The target is an ATP-binding protein from Pseudomonas aeruginosa.

Target sequence: ELLTSFRLSLDEPSLEAALGNAVAEFGERGEVTIELDNRLQHVPLSPNEEIHVLQIVREALSNVVRHSQAQRAWVRLSSQANGQVSIAVEDDGVGFDPQQNRSGHYGLTIMQERGQTLGSQLRFEARAPHGTRVLFSFVPTALQPSAAKEPTP

Starting nanobody, numbered sequentially along the chain: QVQLQESGGGLVQAGGSLRLSCAASGRTISSFVMGWYRQAPGKERELVATISPSGYAIYADSVRGRFTIARDNAKNTVYLQMNSLNPEDTAVYYCNAVGKKPRPGTLEDYWGQGTQVTVSS

Modelled complex:
């Protein structure tokens, strides 16, 4: 049932395509110049991991458009030698305030819960001289040592 | 126009505590994102902490768990409580305010003159 929901939820053929569509959608909606810097290559994310990443990025971009007064934003994905995947959404706006209205708490809570499902906590960093960076990092399940495989050199 | 004046800096022994204050004048700070930055000699200015109008705080990793930023809008003042200080915290600390201008899509920011914090070993 949950696996079936994932297949029904993701309309694009890949996470990269889904992220590109999200960037275009939010950039038009908010009149914000959004750059996608996707440096993930051949990273084995599970379908559930892809959905959580996409939804965290979409919620972060929604906050940029609705609350930040940013002129520019960046979505950055990268991986490290240890297999860790990092995703960042950064903007040059006023900064993050989850209580700009009372419903803003729900978006933050949902992002934090999705991060926990990935085995990570979302972090919020302030950008100098202004703006916010939402960052989360995790090791894809396929690359975790608990899979009883020896690490490749 | 917002004017920011830091105070509370000084010399303190490693492991000690200091509380910095940033008093604002000219306008109320209730709608501003307030922040503390620091600059050690020969280094670039770096973020320490910010606090949103509603009180949501963000900290640099190097100070998380040791420093606390707080705002008191009634006194038009922002504070930085610094605990468990070590020599790497030695720097000039600057108060910063970022706000929205009436013209959409533009921001204004203001800086104080700085207050010296020196942590001796």
């Amino acid at each position: 049932e949950l696996l079936t929901s994932f297949r029904l939820s993701l309309d694009e053929p890949s996470l990269e395509a889904a992220l590109g569509n999200a960037v275009a959608e939010f950039g038009e909606r908010g009149e914000v110049t959004i750059e996608l810097d996707n440096r993930l290559q051949h990273v084995p994310l599970s379908p559930n991991e892809e959905i959580h990443v996409l939804q965290i990025v979409r919620e972060a971009l929604s906050n940029v458009v609705r609350h930040s007064q940013a002129q520019r934003a960046w979505v950055r994905l990268s991986s490290q030698a240890n297999g860790q995947v990092s995703i960042a959404v950064e903007d040059d706006g006023v900064g993050f305030d989850p209580q700009q209205n009372r419903s803003g708490h729900y978006g933050l809570t949902i992002m934090q819960e999705r991060g926990q499902t990935l085995g990570s906590q979302l972090r919020f960093e302030a950008r100098a001289p202004h703006g916010t960076r939402v960052l989360f990092s995790f090791v894809p399940t396929a690359l975790q040592p608990s899979a009883a495989k020896e690490p490749t050199p | 126009q917002v004017q920011l004046q830091e105070s509370g800096g000084g010399l303190v022994q490693a492991g000690g505590s200091l509380r910095l204050s940033c008093a604002a004048s000219g306008r109320t700070i209730s709608s501003f994102v307030m922040g503390w930055y620091r600059q050690a000699p020969g280094k670039e200015r770096e973020l320490v902490a910010t606090i949103s109008p509603s009180g949501y705080a963000i900290y640099a990793d190097s100070v998380r768990g040791r420093f606390t930023i707080a705002r008191d809008n009634a006194k038009n003042t922002v504070y930085l409580q610094m605990n468990s200080l070590n020599p790497e915290d030695t720097a000039v600390y600057y108060c910063n305010a970022v706000g929205k201008k009436p013209r959409p899509g533009t921001l204004e920011d203001y800086w104080g003159q700085g207050t010296q914090v020196t942590v001796s070993s």

All structures and binding outcomes described here come from computational prediction, and none has been measured.

## Candidate 1: Val98Ile

Val98Ile, in the binder's CDR3, gives a poorer predicted binder than the starting design. The original valine rests against target Val94 and His130, which lie in separate loops. Isoleucine keeps the branched, nonpolar character and adds just a methylene group, yet the variant cannot be placed reliably on the target. Its contacts are therefore unknown, although the space here may be too tight for the longer side chain.

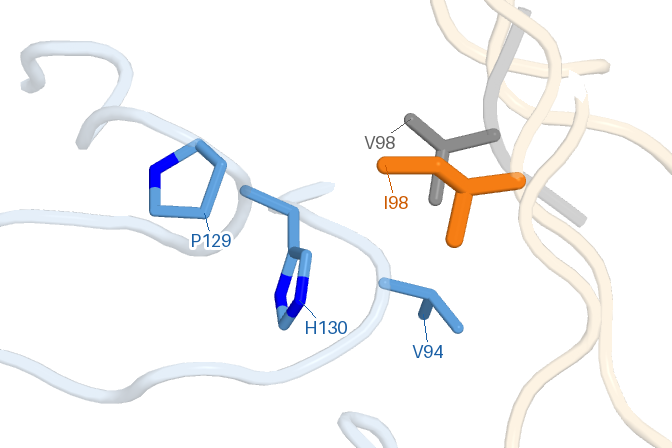
Val98Ile near target Val94, Pro129 and His130, with the old side chain in gray, the new one in orange and target residues in blue. In every panel, a dashed line is a polar contact in that particular model; some don't hold up in repeat predictions, and the text doesn't count them.

## Candidate 2: Leu107Ser

With Leu107Ser, also in CDR3, predicted affinity is lower than for the starting design. The binder's Leu107 covers target Gly93, Val94 and His130, sharing much of this patch with its own Val98. No dependable binding position emerges for the variant. Serine is small and polar, so a reasonable inference is that it gives up the nonpolar surface that leucine buries.

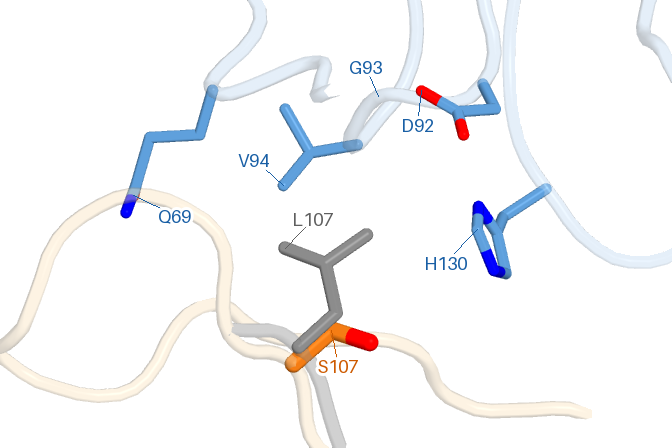
Leu107Ser, laid onto the earlier design's pose, with target Gln69, Gly93, Val94 and His130.

## Candidate 3: Ser54Pro

The CDR2 substitution Ser54Pro ranks lower than the starting design. The binder's Ser54 hydrogen-bonds to target Asp97 through both its hydroxyl and its backbone, and it lies against target Gln99. Proline has neither a hydroxyl nor a backbone NH to offer a carboxylate. Losing these donors is a plausible cause, but the modelled complex is too uncertain to confirm it.

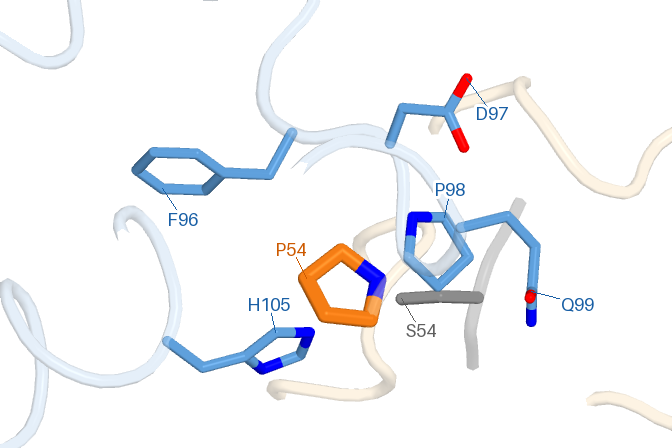
Ser54Pro beside target Phe96, Asp97, Pro98 and Gln99.

## Candidate 4: Ser52Arg

Ser52Arg, in CDR2, is expected to be a weaker binder than the starting design. The binder's Ser52 sits against target Asp97 and hydrogen-bonds to it. Arginine could in principle form a salt bridge with that aspartate, but the variant finds no well-defined placement. The long side chain probably does not fit where serine sits so close to the target loop.

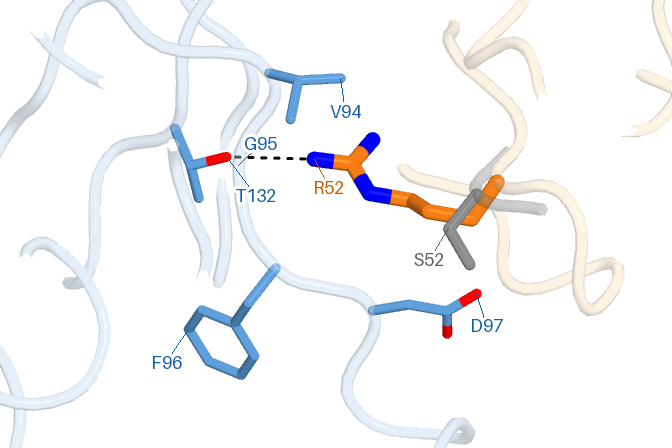
Ser52Arg with target Val94, Gly95, Phe96 and Asp97.

## Candidate 5: Lys100Arg/Leu107Pro

The CDR3 pair Lys100Arg/Leu107Pro lowers predicted affinity relative to the starting design. The binder's Lys100 lies along target Gln69 and Val94, while its Leu107 covers target Gly93, Val94 and His130. Arginine keeps the positive charge on a bulkier end group, and proline shortens the nonpolar side chain and constrains the backbone. Either could disturb the fit around target Val94. The variant yields no trustworthy contacts, and the effects of the two substitutions cannot be separated.

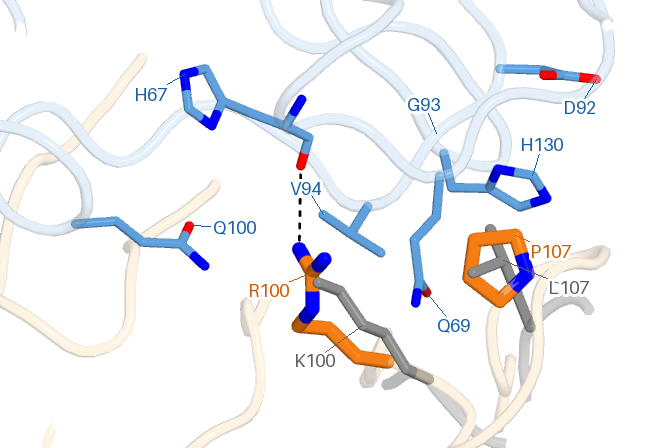
Lys100Arg/Leu107Pro with target His67, Gln69, Gly93, Val94 and His130.

## Candidate 6: Ser54Val

Ser54Val makes a poorer predicted binder than the starting design, and its position on the target is unresolved. Unlike proline, valine retains a backbone NH at this CDR2 position, but it still removes the hydroxyl that bonds to target Asp97 and sets a nonpolar branch beside the charge. Taken together, the proline and valine results suggest that a small polar side chain matters here.

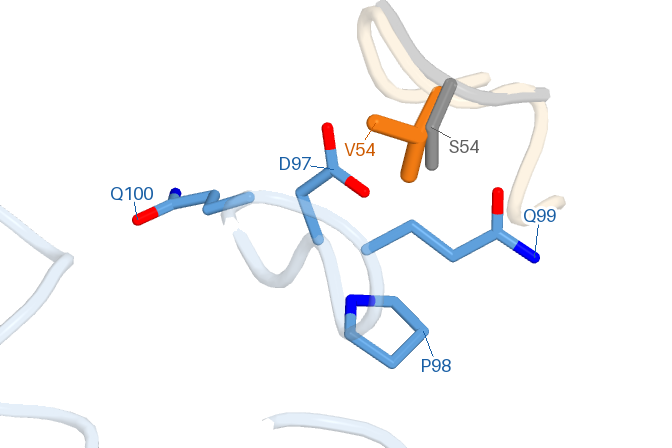
Ser54Val, laid onto the earlier design's pose, with target Asp97, Pro98, Gln99 and Gln100.

## Candidate 7: Thr50Tyr/Pro53His

Thr50Tyr/Pro53His, both in CDR2, ranks below the starting design. The binder's Thr50 meets Ala126 on a target strand, and its Pro53 only grazes target Asp97. Both replacements bring in aromatic rings, and histidine also removes proline's restraint on the loop. Crowding or a change in loop shape could be responsible, but no credible complex is obtained and neither substitution can be singled out.

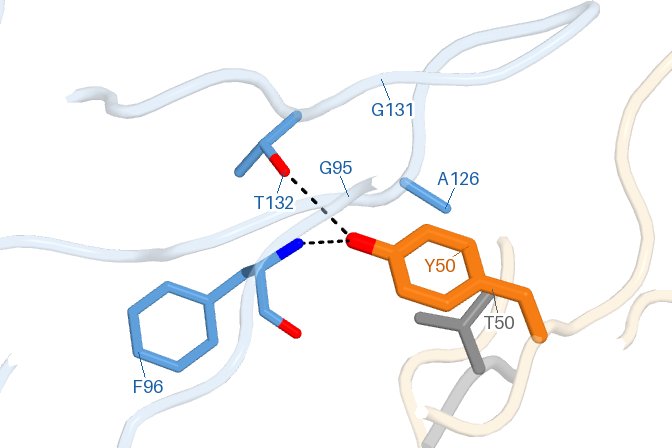
Thr50Tyr with target Gly95, Phe96, Ala126, Gly131 and Thr132.

## Candidate 8: Gly105Asn/Thr106Ser

With Gly105Asn/Thr106Ser in CDR3, predicted affinity is much higher than for the starting design, and this candidate becomes the current lead. The binder's Gly105 offers only a backbone hydrogen bond to target Gln71. Asn105 keeps that bond, adds a backbone bond to target Gln69, and lies against target Ala70. Its side-chain amide also hydrogen-bonds to the backbone of target Gly30 and Ala70, chemistry well suited to exposed main-chain groups.

Binder residue 106 makes only marginal contact with target Gln69, whether it is threonine or serine. Elsewhere, the binder's framework Asp61 is no longer close to the like charge of target Glu125. The new contacts point to Asn105 as the likelier contributor, but neither substitution is tested alone, so the gain belongs to the pair.

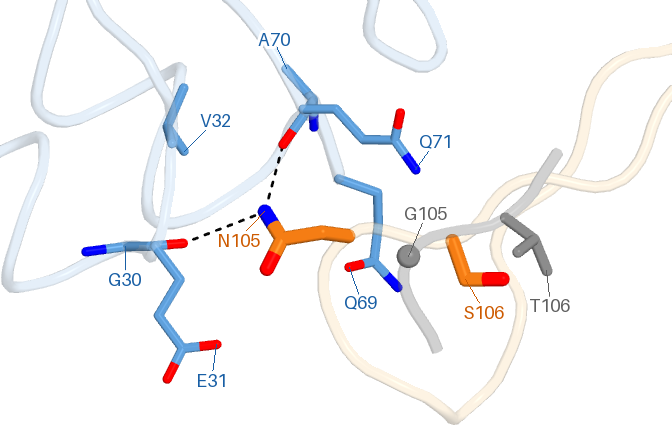
Gly105Asn/Thr106Ser with target Gly30, Gln69, Ala70 and Gln71.

## Candidate 9: Ile58Leu

Ile58Leu, in CDR2, is expected to be a much weaker binder than the current lead. Both side chains lie across the target strand at Phe124, Glu125 and Ala126, and the only contact lost is between the binder's Pro53 and target Asp97. These contacts do not explain so large a drop. One possibility is that isoleucine, which branches closer to the backbone, better supports the shape of this part of the binder.

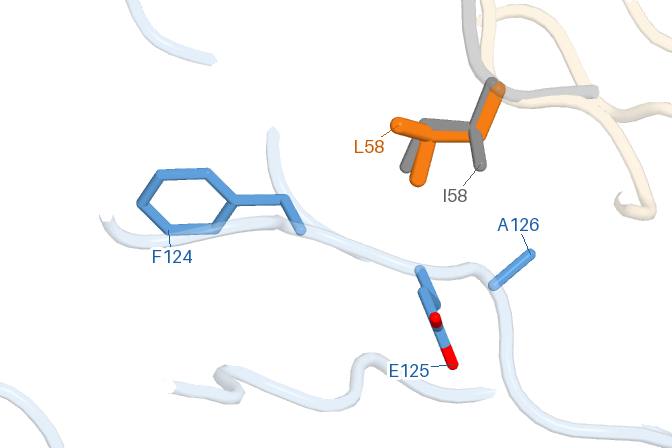
Ile58Leu against target Phe124, Glu125 and Ala126.

## Candidate 10: Lys101Glu

The CDR3 charge reversal Lys101Glu ranks lower than the current lead. Binder residue 101 bonds to target Gln69 through its backbone, and glutamate preserves that bond. The differences appear elsewhere in the binder: Asn105 loses its backbone bond to target Gln69 while Ser106 gains one, Pro53 draws away from target Asp97, and Asp61 again approaches target Glu125. The effect therefore seems indirect, perhaps a small shift of the loop or of the whole nanobody.

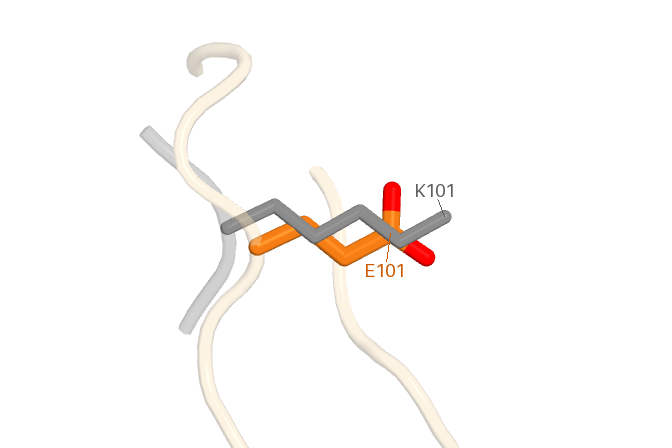
Lys101Glu, with no target residue close enough to be drawn.

## Candidate 11: Leu107Ile

Leu107Ile yields a better predicted binder than the current lead and is carried forward, together with Asn105 and Ser106. Isoleucine contacts the same target residues that leucine does in the preceding lead: Gln69, Gly93, Val94 and His130. The new feature is a main-chain hydrogen bond between the neighboring binder residue Ser106 and target Gln69. Isoleucine may preserve the nonpolar cover that serine could not supply, while its different branching settles CDR3 against the target loop.

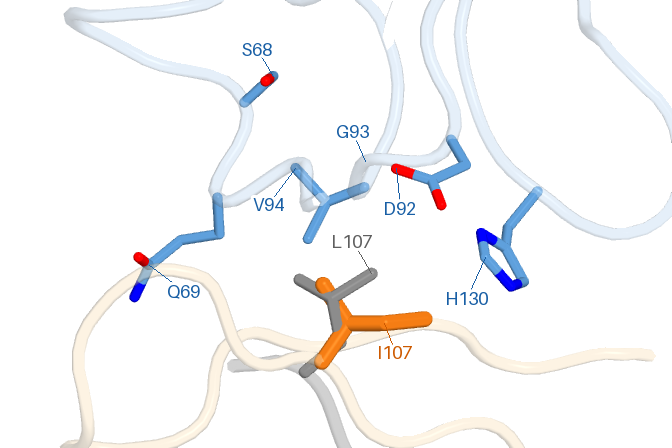
Leu107Ile with target Gln69, Gly93, Val94 and His130.

## Candidate 12: Ser52Gly

Ser52Gly leaves predicted affinity essentially unchanged, and the current lead keeps its serine. Glycine gives up the hydrogen bond to target Asp97 and retains only a faint contact with it. Nearby, the binder's Pro53 comes to rest on target Gln100, and its Tyr56 trades contact with target Phe96 for Gln99. These adjustments may offset the lost bond. Given the arginine result, small size appears more important than the hydroxyl at this CDR2 position.

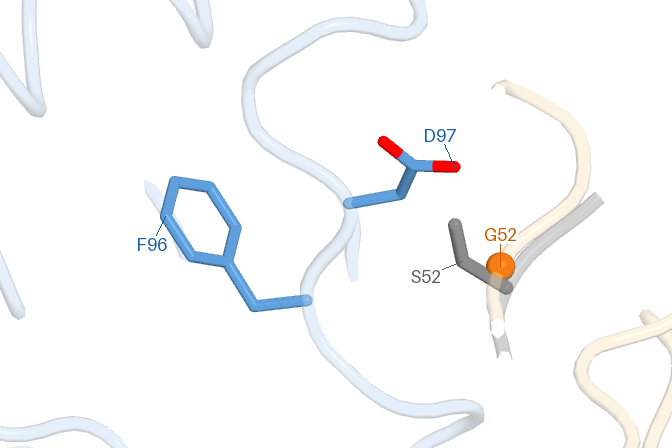
Ser52Gly beside target Phe96 and Asp97.

## Candidate 13: Pro53Leu

For Pro53Leu, in CDR2, predicted affinity falls below that of the current lead. The binder's proline sits against target Asp97, whereas leucine, although larger, only brushes target Asp97 and Gln100. The extra nonpolar surface thus finds little to bury among these polar residues. Proline may also help hold the turn that presents the flanking binder serines to the aspartate.

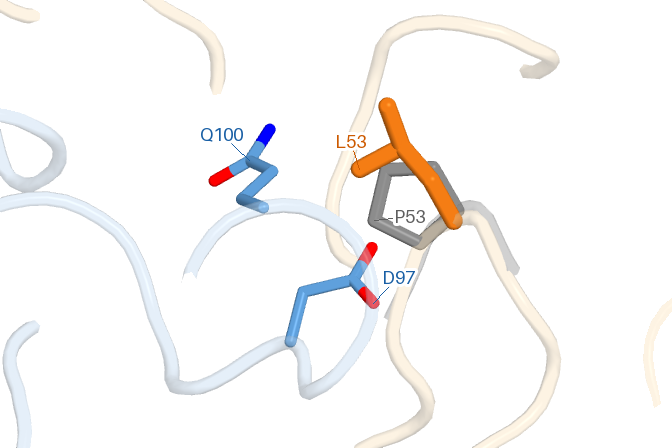
Pro53Leu near target Asp97 and Gln100.

## Candidate 14: Val33Phe

Val33Phe, in CDR1, is expected to be a stronger binder than the current lead and takes its place. The binder's valine scarcely reaches target Val94, but the phenylalanine ring extends along target Val94, Gly95, Phe96 and Asp97. A flat ring suits this stretch, where glycine leaves the backbone accessible between nonpolar neighbors. The ring probably fills vacant space between the regions held by CDR3 and CDR2.

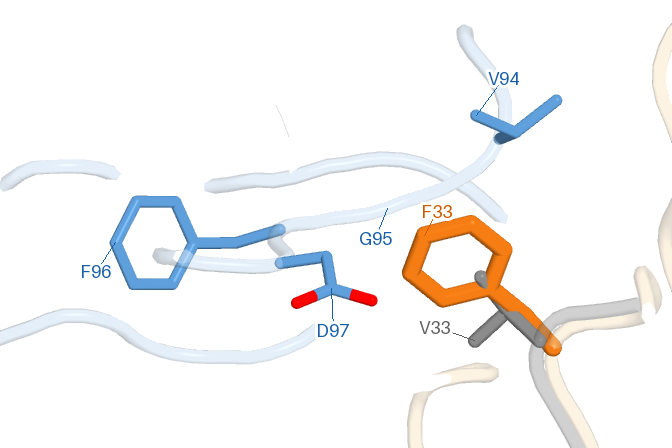
Val33Phe along target Val94, Gly95, Phe96 and Asp97.

## Candidate 15: Pro53Asn

Pro53Asn ranks lower than the current lead, which now includes Phe33. In this lead the binder's Pro53 touches target Asp97 only lightly, and asparagine likewise just skims target Asp97 and Gln100. However, the adjacent binder residue Ser54 loses its backbone hydrogen bond to target Asp97. Since polar and nonpolar replacements both fare worse, proline's value probably lies in shaping the CDR2 turn more than in its own contacts.

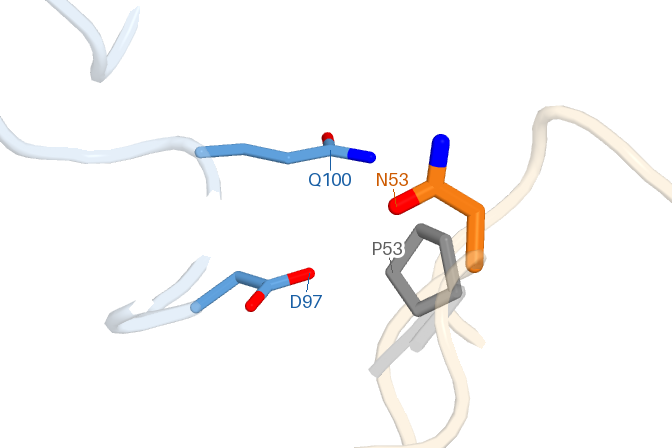
Pro53Asn near target Asp97 and Gln100.

## Candidate 16: Ile107Tyr

Ile107Tyr produces a far poorer predicted binder than the current lead. Isoleucine at this CDR3 position fits against target Gln69, Val94 and His130, whereas tyrosine keeps only the His130 contact. The binder's Arg103 also loses its backbone hydrogen bond to target Gln69. The large, rigid ring seems unable to occupy the same space and may push CDR3 out of position. Across the variants tried, this site appears to suit a medium-sized, branched aliphatic residue.

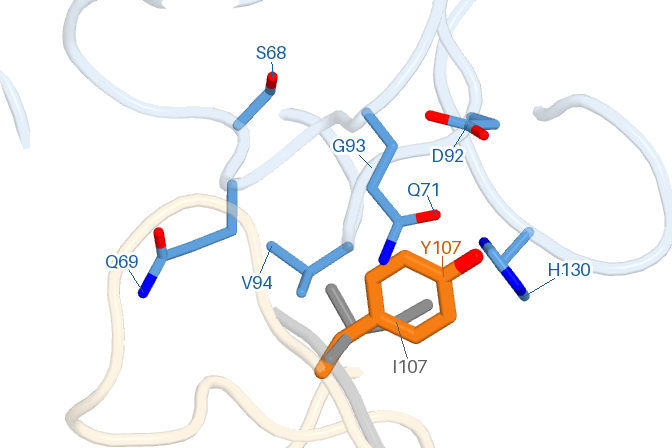
Ile107Tyr with target Gln69, Gln71, Gly93, Val94 and His130.

## Final design

The best design overall is candidate 14, which carries Val33Phe/Gly105Asn/Thr106Ser/Leu107Ile. It ranks far higher than the starting design, and its interface is predicted with confidence.

Final sequence: QVQLQESGGGLVQAGGSLRLSCAASGRTISSFFMGWYRQAPGKERELVATISPSGYAIYADSVRGRFTIARDNAKNTVYLQMNSLNPEDTAVYYCNAVGKKPRPNSIEDYWGQGTQVTVSS

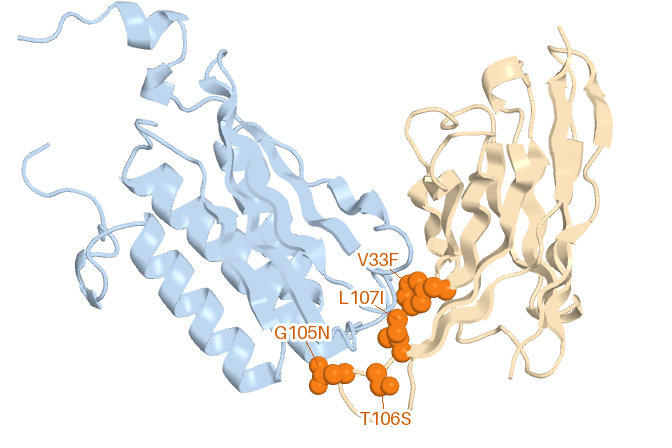
The whole final complex, with the target in pale blue, the binder in pale orange and the side chains that differ from the start as orange spheres.

## What the target favors

Around target Val94 and His130, the predictions favor closely fitted nonpolar side chains: valine at binder position 98 and isoleucine at 107. Phenylalanine at binder position 33 extends this cover along the target loop to Asp97. Added bulk appears useful there, where the original residue hardly reaches the target, but is disfavored at 98 and 107.

Around target Gln69, the favored interactions are mainly hydrogen bonds involving the main chain. The binder's Asn105, introduced with Ser106, engages target Gly30 and the stretch from Gln69 to Gln71. The backbones of binder Lys101 and Arg103 bond to target Gln69, and the binder's Lys100 reaches the backbone of target His67.

At target Asp97, the predictions favor a compact CDR2 turn, with serine or glycine at 52, proline at 53 and serine at 54. The binder's Tyr56 lies on target Phe96 and Pro98, and its Ile58 on target Glu125. Binder Leu47 and Thr50 meet target Ala126, while binder Tyr37 contacts target Ala128 and bonds to the backbone of Pro129. None of Tyr37, Leu47, Thr50 and Tyr56 is varied alone, so their individual importance is untested.

On the binder, the predictions argue against arginine at 52, leucine or asparagine at 53, proline or valine at 54, isoleucine at 98, glutamate at 101 and serine at 107. They argue most strongly against leucine at 58 and tyrosine at 107.